# Tuning a minibinder against a VOC domain-containing protein

The starting design was a 90-residue minibinder that set two strands and parts of two helices against a VOC domain-containing protein. The target sequence used may represent a single domain of that protein.

Target sequence: MLSSAPVFSSYSVNSLNEAKTFYQQVLGLSVTESPEPMGVLQLQLTGGHNIIIYPKKNHVPATFTVLNFKVKDVEATVDALAAKGVVFEHYTGEIQTDAKGIMRGNGPVIAWFKDPAGNILSVIQE

Starting design: SEEEILAEQNRVKREIFLRALAAIRRRFDAELGGEAPNVRLEAYADPDHEYHTWFTLKKPISEETRARLLEIMREEAQAALAEYEEYLAQ

Co-folded model of the target and the binder:
Amino acid sequence: MLSSAPVFSSYSVNSLNEAKTFYQQVLGLSVTESPEPMGVLQLQLTGGHNIIIYPKKNHVPATFTVLNFKVKDVEATVDALAAKGVVFEHYTGEIQTDAKGIMRGNGPVIAWFKDPAGNILSVIQE
Amino acid sequence: SEEEILAEQNRVKREIFLRALAAIRRRFDAELGGEAPNVRLEAYADPDHEYHTWFTLKKPISEETRARLLEIMREEAQAALAEYEEYLAQ
């Protein structure tokens, strides 16, 4: 029953306009906008994944990664996004990132960044 | 009580939203011509009673139909918001 059900995933932002600029112009994603006051952003991702980003008055960003991008070359992707103004997160301790924000070591190569609403996204090595 | 007031406000908000969805669908069917069946109207209500609507496509539509579709959605959403705000002001 659920195994054959069509699905979408969703998360909130505090400004639909700021989110649209970031996801469409900075990240270069395919974005469809429906008009406010009840509108959303639809992200049309590879593999037919559909993500709905909706505005919420009392938005609180999740404390976990909401969207992970599997990429062939994390460092090249980080460099390209940083050139577009994306600021990568830096961690110390058990999760330790280099000067670019890239974690290397006993797991997959990965880097984290935030959208304007504070939601955490990642680029992760295939 | 405050709980009873909020529950009634939420009920009214839901009714206004459902009427707005029905109005959007009727206008899609009346105004988008032969491409109207290509458009699926979608809706979502989060647990805090915030309502959202968008569309998906069964088949492609022209740029003109897309522009009209978005205009219809905006107009009906704005009318629904105005109706709810007037209710709250009473």
């Amino acid at each position: 029953m659920l195994s054959s059900a069509p699905v979408f995933s969703s998360y909130s932002v505090n400004s639909l306009n700021e989110a649209k600029t970031f996801y469409q112009q900075v990240l270069g994603l395919s974005v469809t906008e429906s008009p406010e006051p009840m509108g959303v952003l639809q992200l049309q991702l590879t593999g037919g994944h559909n993500i709905i980003i909706y505005p919420k008055k009392n938005h609180v960003p999740a404390t976990f990664t909401v969207l992970n991008f599997k990429v062939k070359d994390v460092e090249a992707t980080v460099d390209a996004l940083a050139a577009k103004g994306v600021v990568f997160e830096h961690y110390t301790g058990e999760i330790q990132t280099d000067a670019k924000g890239i974690m290397r070591g006993n797991g997959p190569v990965i880097a984290w960044f935030k959208d304007p609403a504070g939601n955490i996204l990642s680029v992760i090595q295939e | 009580s405050e709980e009873e007031i909020l529950a009634e406000q939420n009920r009214v908000k839901r009714e206004i939203f459902l009427r707005a969805l029905a109005a959007i669908r009727r206008r899609f069917d009346a105004e988008l011509g032969g491409e109207a069946p290509n458009v699926r109207l979608e809706a979502y209500a989060d647990p805090d009673h915030e309502y959202h609507t968008w569309f998906t496509l069964k088949k492609p539509i022209s740029e003109e139909t897309r522009a009209r579709l978005l205009e219809i959605m905006r107009e009906e959403a704005q009318a629904a918001l105005a109706e709810y705000e007037e209710y709250l002001a009473q």

Every structure and every change in binding described here was predicted, and none was measured.

The binder's second strand ran through the middle of the interface. On it, H52 lay against target V40, Y54 and P55, and W54 against target F8, V40, Q42 and I52. The backbone of binder T53 was hydrogen-bonded to target S34 and M38, and that of binder F55 to target Q42. From the first strand and the loop after it, Y44 met target Y54, while D46 and D48 formed salt bridges with target K56. The helices covered a target loop containing P35, P37 and M38.

Each step mutated the reference, meaning the best design up to that point, and was judged against it.

## The helices around the target loop

In step 1, the paired mutations R66G and Q78F did not appreciably alter the binder's predicted affinity. Glycine gave up a marginal contact with target T32, while phenylalanine settled against target P37, which glutamine had only grazed. Binder D46 and L70 gained packing, and binder F55 slipped off target T32. Gains and losses may have balanced, and neither mutation was kept.

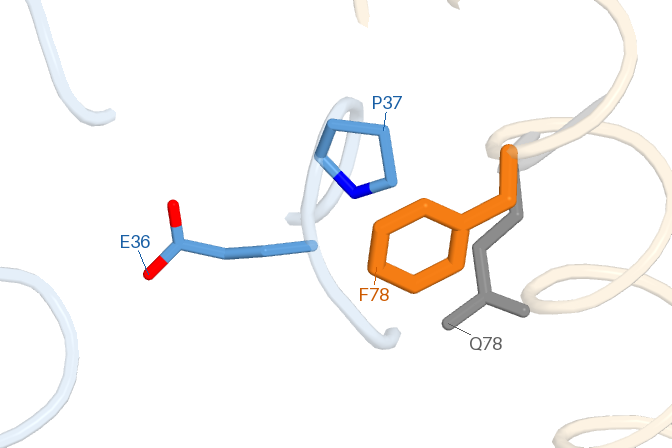
Binder mutation Q78F beside target E36 and P37, with the old side chain in gray, the new one in orange and target residues in blue. In every panel, a dashed line is a polar contact in that particular model; the text follows the consensus of the predictions, so the two can differ.

Relative to the reference, A7R in step 2 seemed to leave modelled complex formation unaffected. This position on the first helix made no lasting contact with the target as either alanine or arginine, so the added charge presumably had nothing to act on. Alanine stayed.

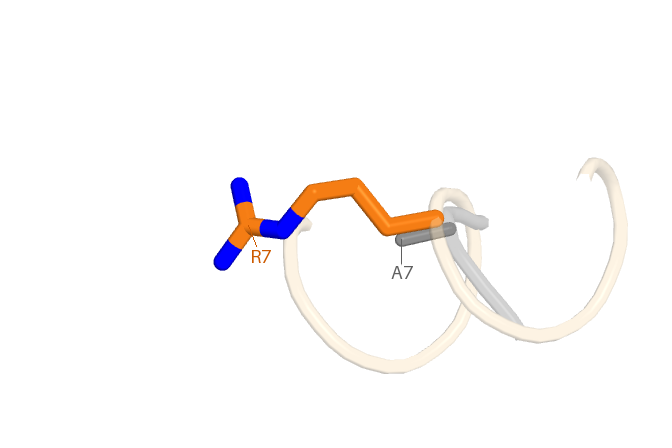
Binder mutation A7R, with no target residue near enough to be drawn.

Step 3, A77G, yielded a binder predicted to grip the target about as firmly as the reference. Alanine on the second helix had rested against target P37 and M38. Glycine hardly reached them, and the hydrogen bond from binder T53 to target S34 also disappeared. The alanine methyl group apparently contributed little, but removing it brought no benefit and A77 was retained.

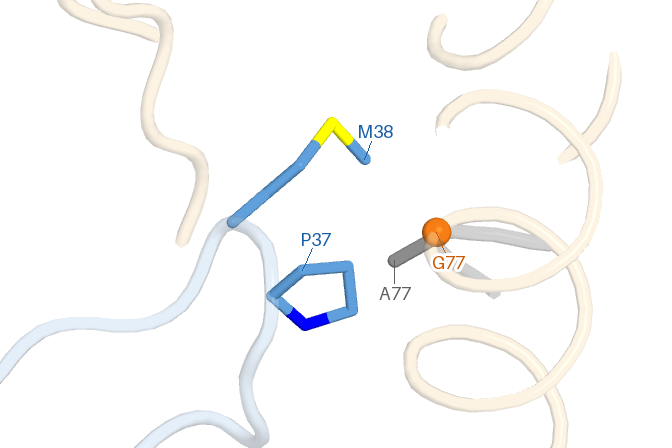
Binder mutation A77G beside target P37 and M38.

## The strands facing target Y54 and M38

In step 4, Y44R was computed to be roughly neutral for binding. Arginine lay against target Y54 as tyrosine had, plausibly because its long chain and flat guanidinium group can also cover a ring. Binder H52 gained contact with target M38 and a hydrogen bond to the backbone of target P55, while binder T53 lost its bond to target S34. The reference was unchanged.

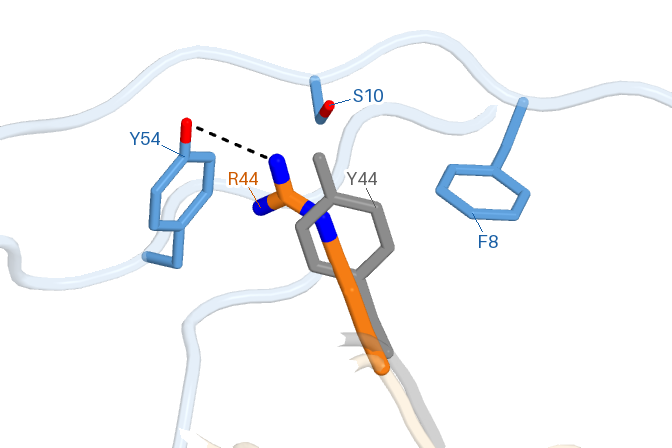
Binder mutation Y44R with target F8, S10 and Y54.

Modelling of step 5 suggested that, with Y44F and T53L together, the binder gained affinity. F44 still met target Y54 without the hydroxyl. L53 preserved the backbone hydrogen bonds to target S34 and M38 and added side-chain packing against M38, although binder E50 eased away from target K56.

Leucine offers a methionine more nonpolar surface than threonine does, which was a plausible source of the gain, but neither mutation was tested alone. Both were carried into the new reference.

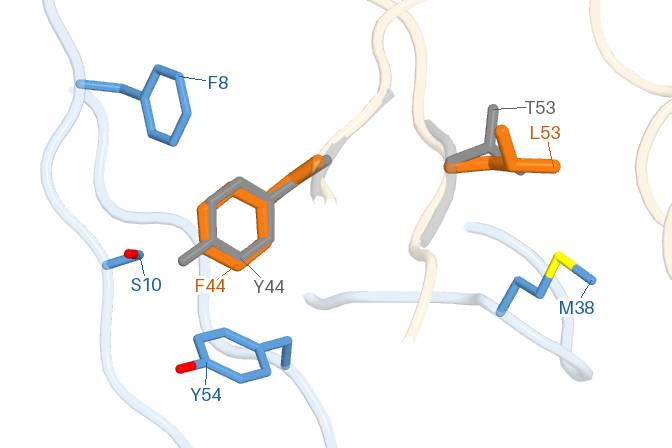
Binder mutations T53L and Y44F with target F8, S10, M38 and Y54.

## The surface over target P35 to M38, and its rim

Step 6 introduced A77V, which decreased the binder's predicted affinity. Valine touched target P37 and M38 just as alanine had, yet binder L53 lost its packing against M38 and binder Q78 its packing against P37. Binder E50 returned to target K56. The branched side chain may have propped the target loop away from neighbouring binder residues, and the mutation was dropped.

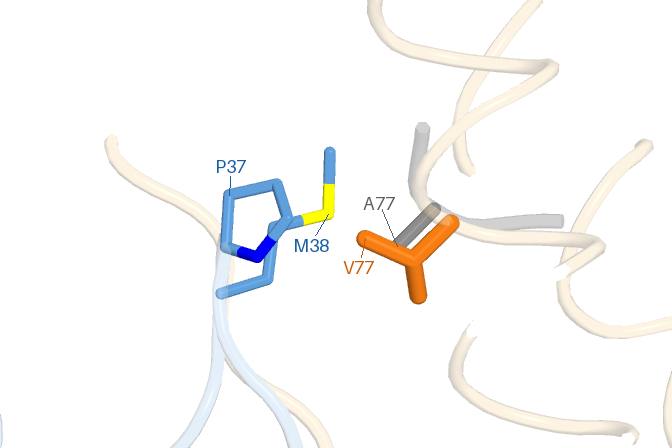
Binder mutation A77V beside target P37 and M38.

In step 7, E50Q with Q78K appeared to make little difference to predicted complex formation. Binder position 50 only skimmed target P55, K56 and K57, whether charged or not, and lysine at 78 leaned on target P37 as glutamine had. Both positions seemed tolerant of another long polar side chain. Neither mutation was adopted.

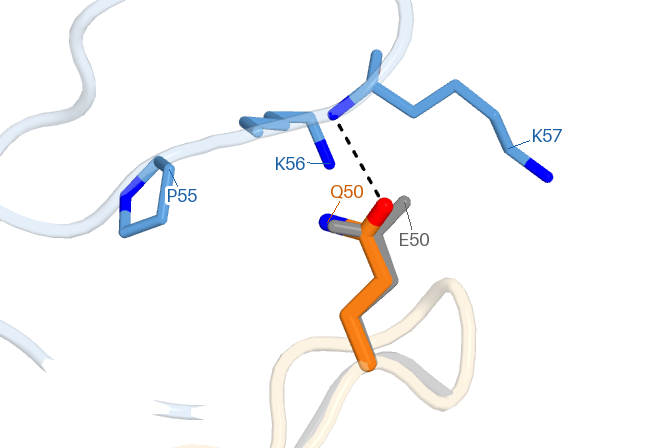
Binder mutation E50Q near target P55, K56 and K57.

Step 8 combined Y51F and L53W, giving a binder expected to hold the target less firmly than the reference. Binder position 51 remained at the fringe of target M38, and W53 reproduced both the backbone hydrogen bonds and the M38 packing of leucine. The contacts therefore did not explain the loss. The bulky indole may have fitted less comfortably, but its effect was not isolated. The pair was discarded.

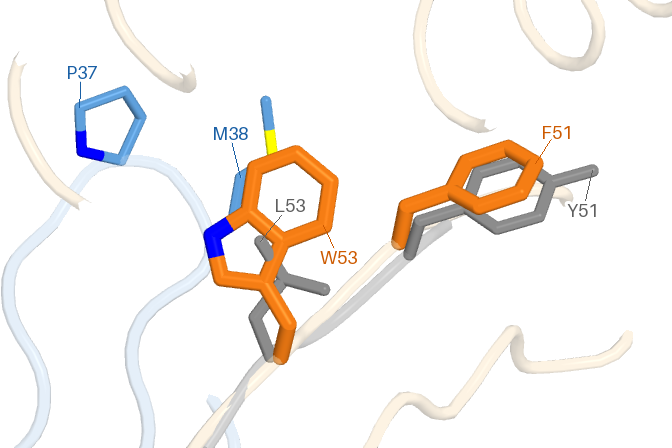
Binder mutations L53W and Y51F with target P37 and M38.

In step 9, M73F was predicted to be unfavorable for binding. Methionine on the second helix had lain against target P35. Phenylalanine reached target S34 as well, but binder A77 lost contact with target M38. In this setting, a rigid ring may have shifted the helix against the loop where a flexible chain had adapted to it. M73 was retained.

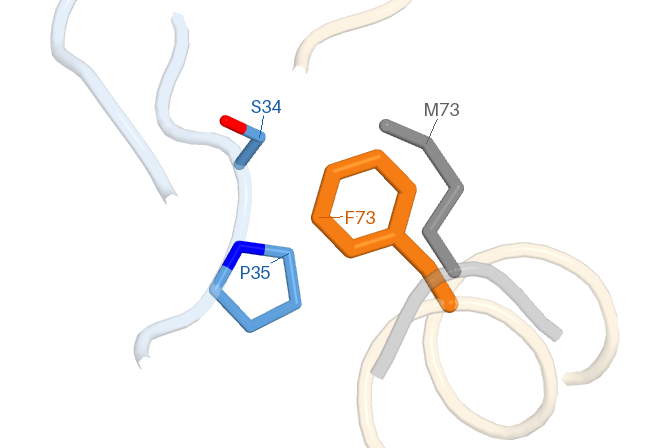
Binder mutation M73F beside target S34 and P35.

## The second strand and the neighbouring helix

Upon Y51G in step 10, the modelled binder largely retained its affinity. Neither tyrosine nor glycine did more than brush target M38, which suggested that this ring was not an important part of the interface. Binder D46 meanwhile exchanged its salt bridge with target K56 for packing against target Y54. The mutation was not carried forward.

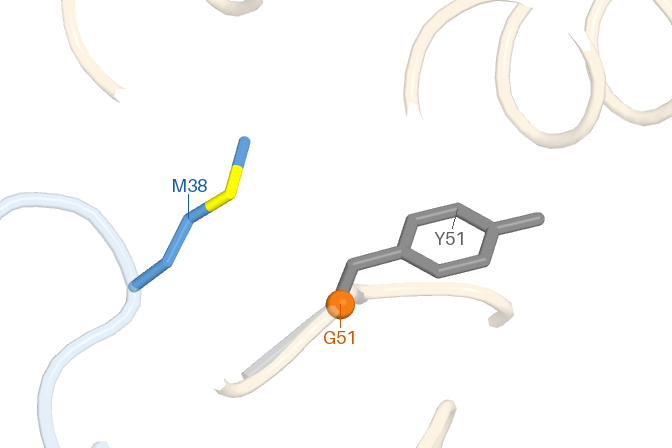
Binder mutation Y51G near target M38.

Step 11 paired F55Y with M73I and left predicted affinity essentially where it had been. Y55 kept the backbone hydrogen bond to target Q42 and added contact with target T32, while I73 took over methionine's place against target P35. Both substitutions preserved the general character of the side chain, and the extra contact brought no evident advantage. The reference stood.

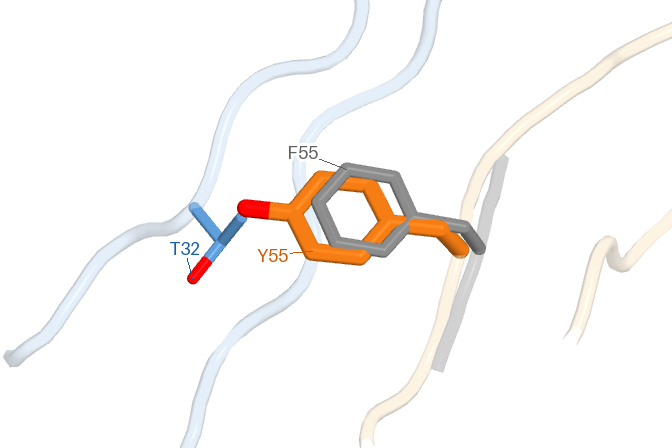
Binder mutation F55Y beside target T32.

Compared with the reference, H52Y and M73F in step 12 seemed neither to favor nor to disfavor the computed complex. Histidine had contacted target V40 and Y54. Tyrosine extended this to target M38 and P55 and hydrogen-bonded to the P55 backbone, while F73 stayed on target P35.

Because M73F alone had been unfavorable, tyrosine may have offset its cost. That reading was tentative, since F73 sat differently here and no longer lay against target S34. Neither mutation was kept.

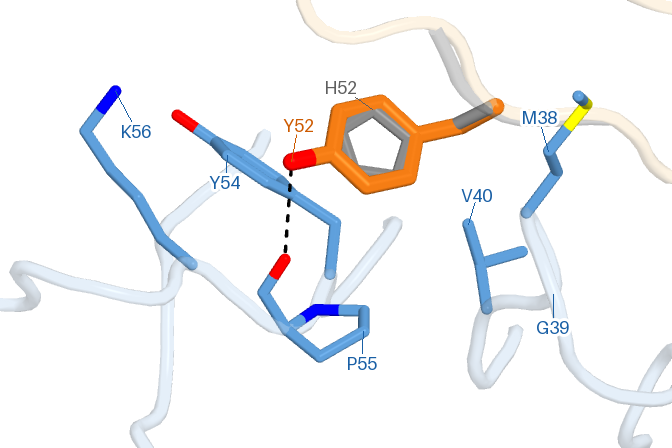
Binder mutation H52Y among target M38, V40, Y54 and P55.

## The flanks at target K56 and P35

Step 13, D46Y, produced a binder with a weaker predicted grip on the target. Tyrosine made a hydrogen bond to target S10 and packed against target Y54, but the aspartate's salt bridge to target K56 was gone. That bridge had also lapsed in step 10 without a clear penalty, so the cost may have come from removing the negative charge altogether or from accommodating a large ring. D46 stayed.

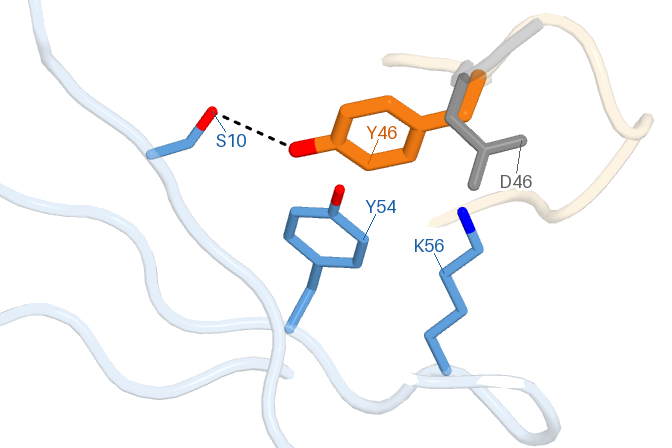
Binder mutation D46Y with target S10, Y54 and K56.

In step 14, L70N was computed to be favorable for binding. Leucine on the second helix had made only glancing contact with target E33, S34 and P35, whereas asparagine sat directly against P35. Farther along the helix, L81 gained target M38 and M73 lost its packing against target P35.

No new hydrogen bond to the target appeared. The smaller, polar residue may have suited this partly polar edge and let the helix settle differently along the loop. L70N joined the reference.

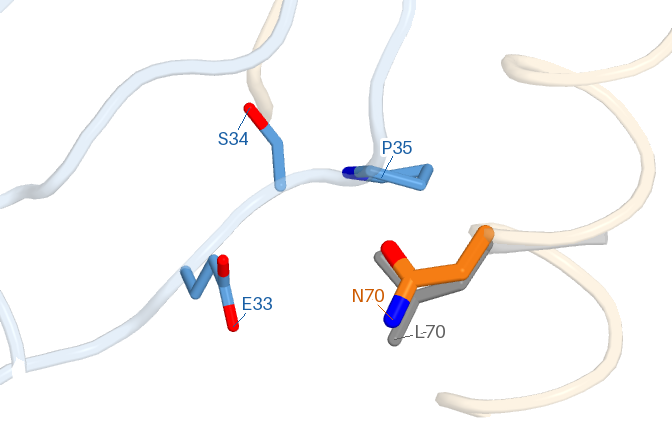
Binder mutation L70N beside target E33, S34 and P35.

Modelling indicated that the binder kept about the same affinity with F17I and D48E in step 15. Isoleucine on the first helix maintained phenylalanine's contact with target M38, and glutamate maintained aspartate's salt bridge with target K56. A lysine is flexible enough to meet acids of different lengths, which could explain the tolerance at binder position 48. Neither mutation was taken forward.

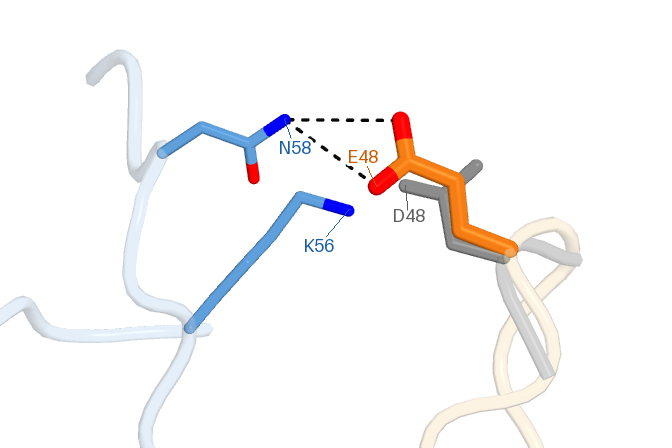
Binder mutation D48E near target K56 and N58.

## The hydrophobic patch around target V40 and Y54

Within the binder, H52F in step 16 increased predicted affinity. In the reference, histidine touched target V40, Y54 and P55. Phenylalanine held these contacts and added target M38, and binder M73 regained target P35.

The surroundings were largely nonpolar, so a phenyl ring probably matched them better than a polar imidazole, which is costlier to remove from water. Tyrosine had reached the same residues in step 12, consistent with a site that accepts a six-membered ring. H52F was carried forward.

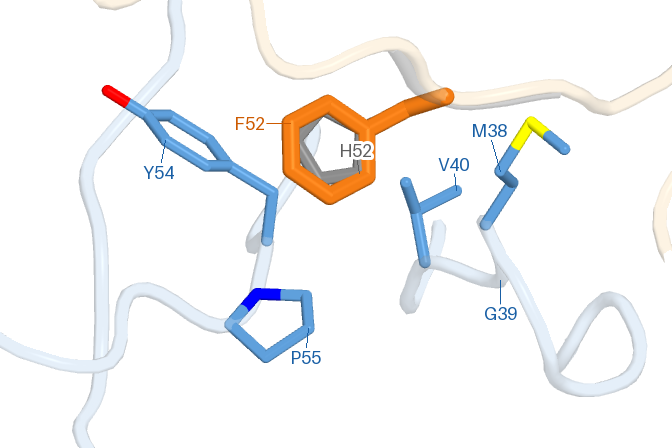
Binder mutation H52F among target M38, V40, Y54 and P55.

Against this reference, F52M and A77L in step 17 seemed to disfavor complex formation in the model. M52 kept target V40 and Y54 but let go of M38 and P55. L77 still touched target P37 and M38, while binder L53 lost M38 and binder L81 lost both. A new hydrogen bond from binder D46 to target Y54 evidently did not compensate.

The losses around the loop resembled those with A77V and again suggested crowding, although removal of the ring at binder position 52 could also have been responsible. Both mutations were dropped.

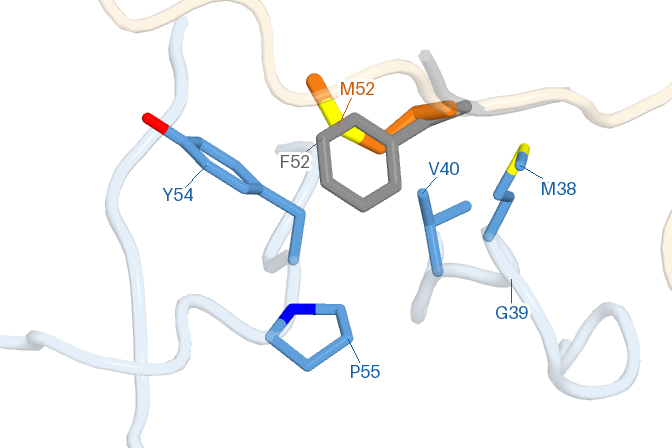
Binder mutation F52M among target M38, V40, Y54 and P55.

Step 18, F44W, gave a binder expected to hold the target about as tightly as the reference. Tryptophan stayed against target Y54 and also reached target F8, while binder M73 came away from target P35. As with arginine earlier, a different side chain covered Y54 with little net effect, which pointed to a permissive position. F44 was retained.

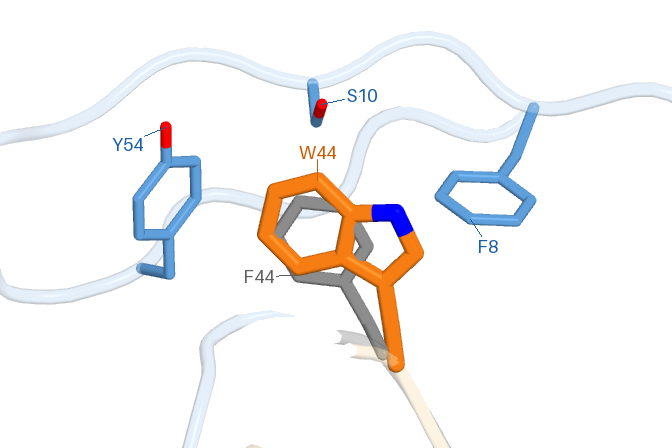
Binder mutation F44W with target F8, S10 and Y54.

## The whole interface

The best design carried Y44F, H52F, T53L and L70N. It was predicted to bind far better than the starting design, and its interface was modelled with confidence.

Final design: SEEEILAEQNRVKREIFLRALAAIRRRFDAELGGEAPNVRLEAFADPDHEYFLWFTLKKPISEETRARLNEIMREEAQAALAEYEEYLAQ

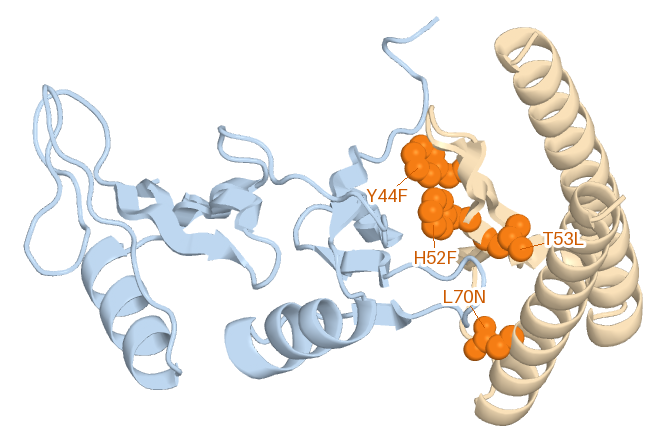
The final complex, with the target in pale blue, the binder in pale orange and the side chains that differ from the start as orange spheres.

The predictions favored a binder strand fastened by backbone hydrogen bonds to target S34, M38 and Q42 and lined with nonpolar side chains. Phenylalanine was the best supported choice at binder position 52, where it spanned target M38, V40, Y54 and P55. Leucine at 53 added cover for target M38, although its benefit was seen only together with Y44F. Binder W54 lay across target F8, V40, Q42 and I52, but was never varied.

Along the target loop, the models preferred asparagine to leucine at binder position 70 and a small residue at 77, with M73, R74, Q78 and L81 covering the target's prolines. On the other flank they favored acidic residues near target K56, particularly binder D46. Binder position 44 accepted several large side chains against target Y54, while positions 7, 50 and 51 appeared to offer little leverage.

The predictions argued against valine at binder position 77, tyrosine at 46 and phenylalanine introduced alone at 73. Tryptophan at 53, methionine at 52 and leucine at 77 were also suspect, though each was tested only in a pair. Extra bulk often added a contact without improving predicted binding, and the favored designs were those that closed around target M38 while keeping the neighbouring residues in contact with it.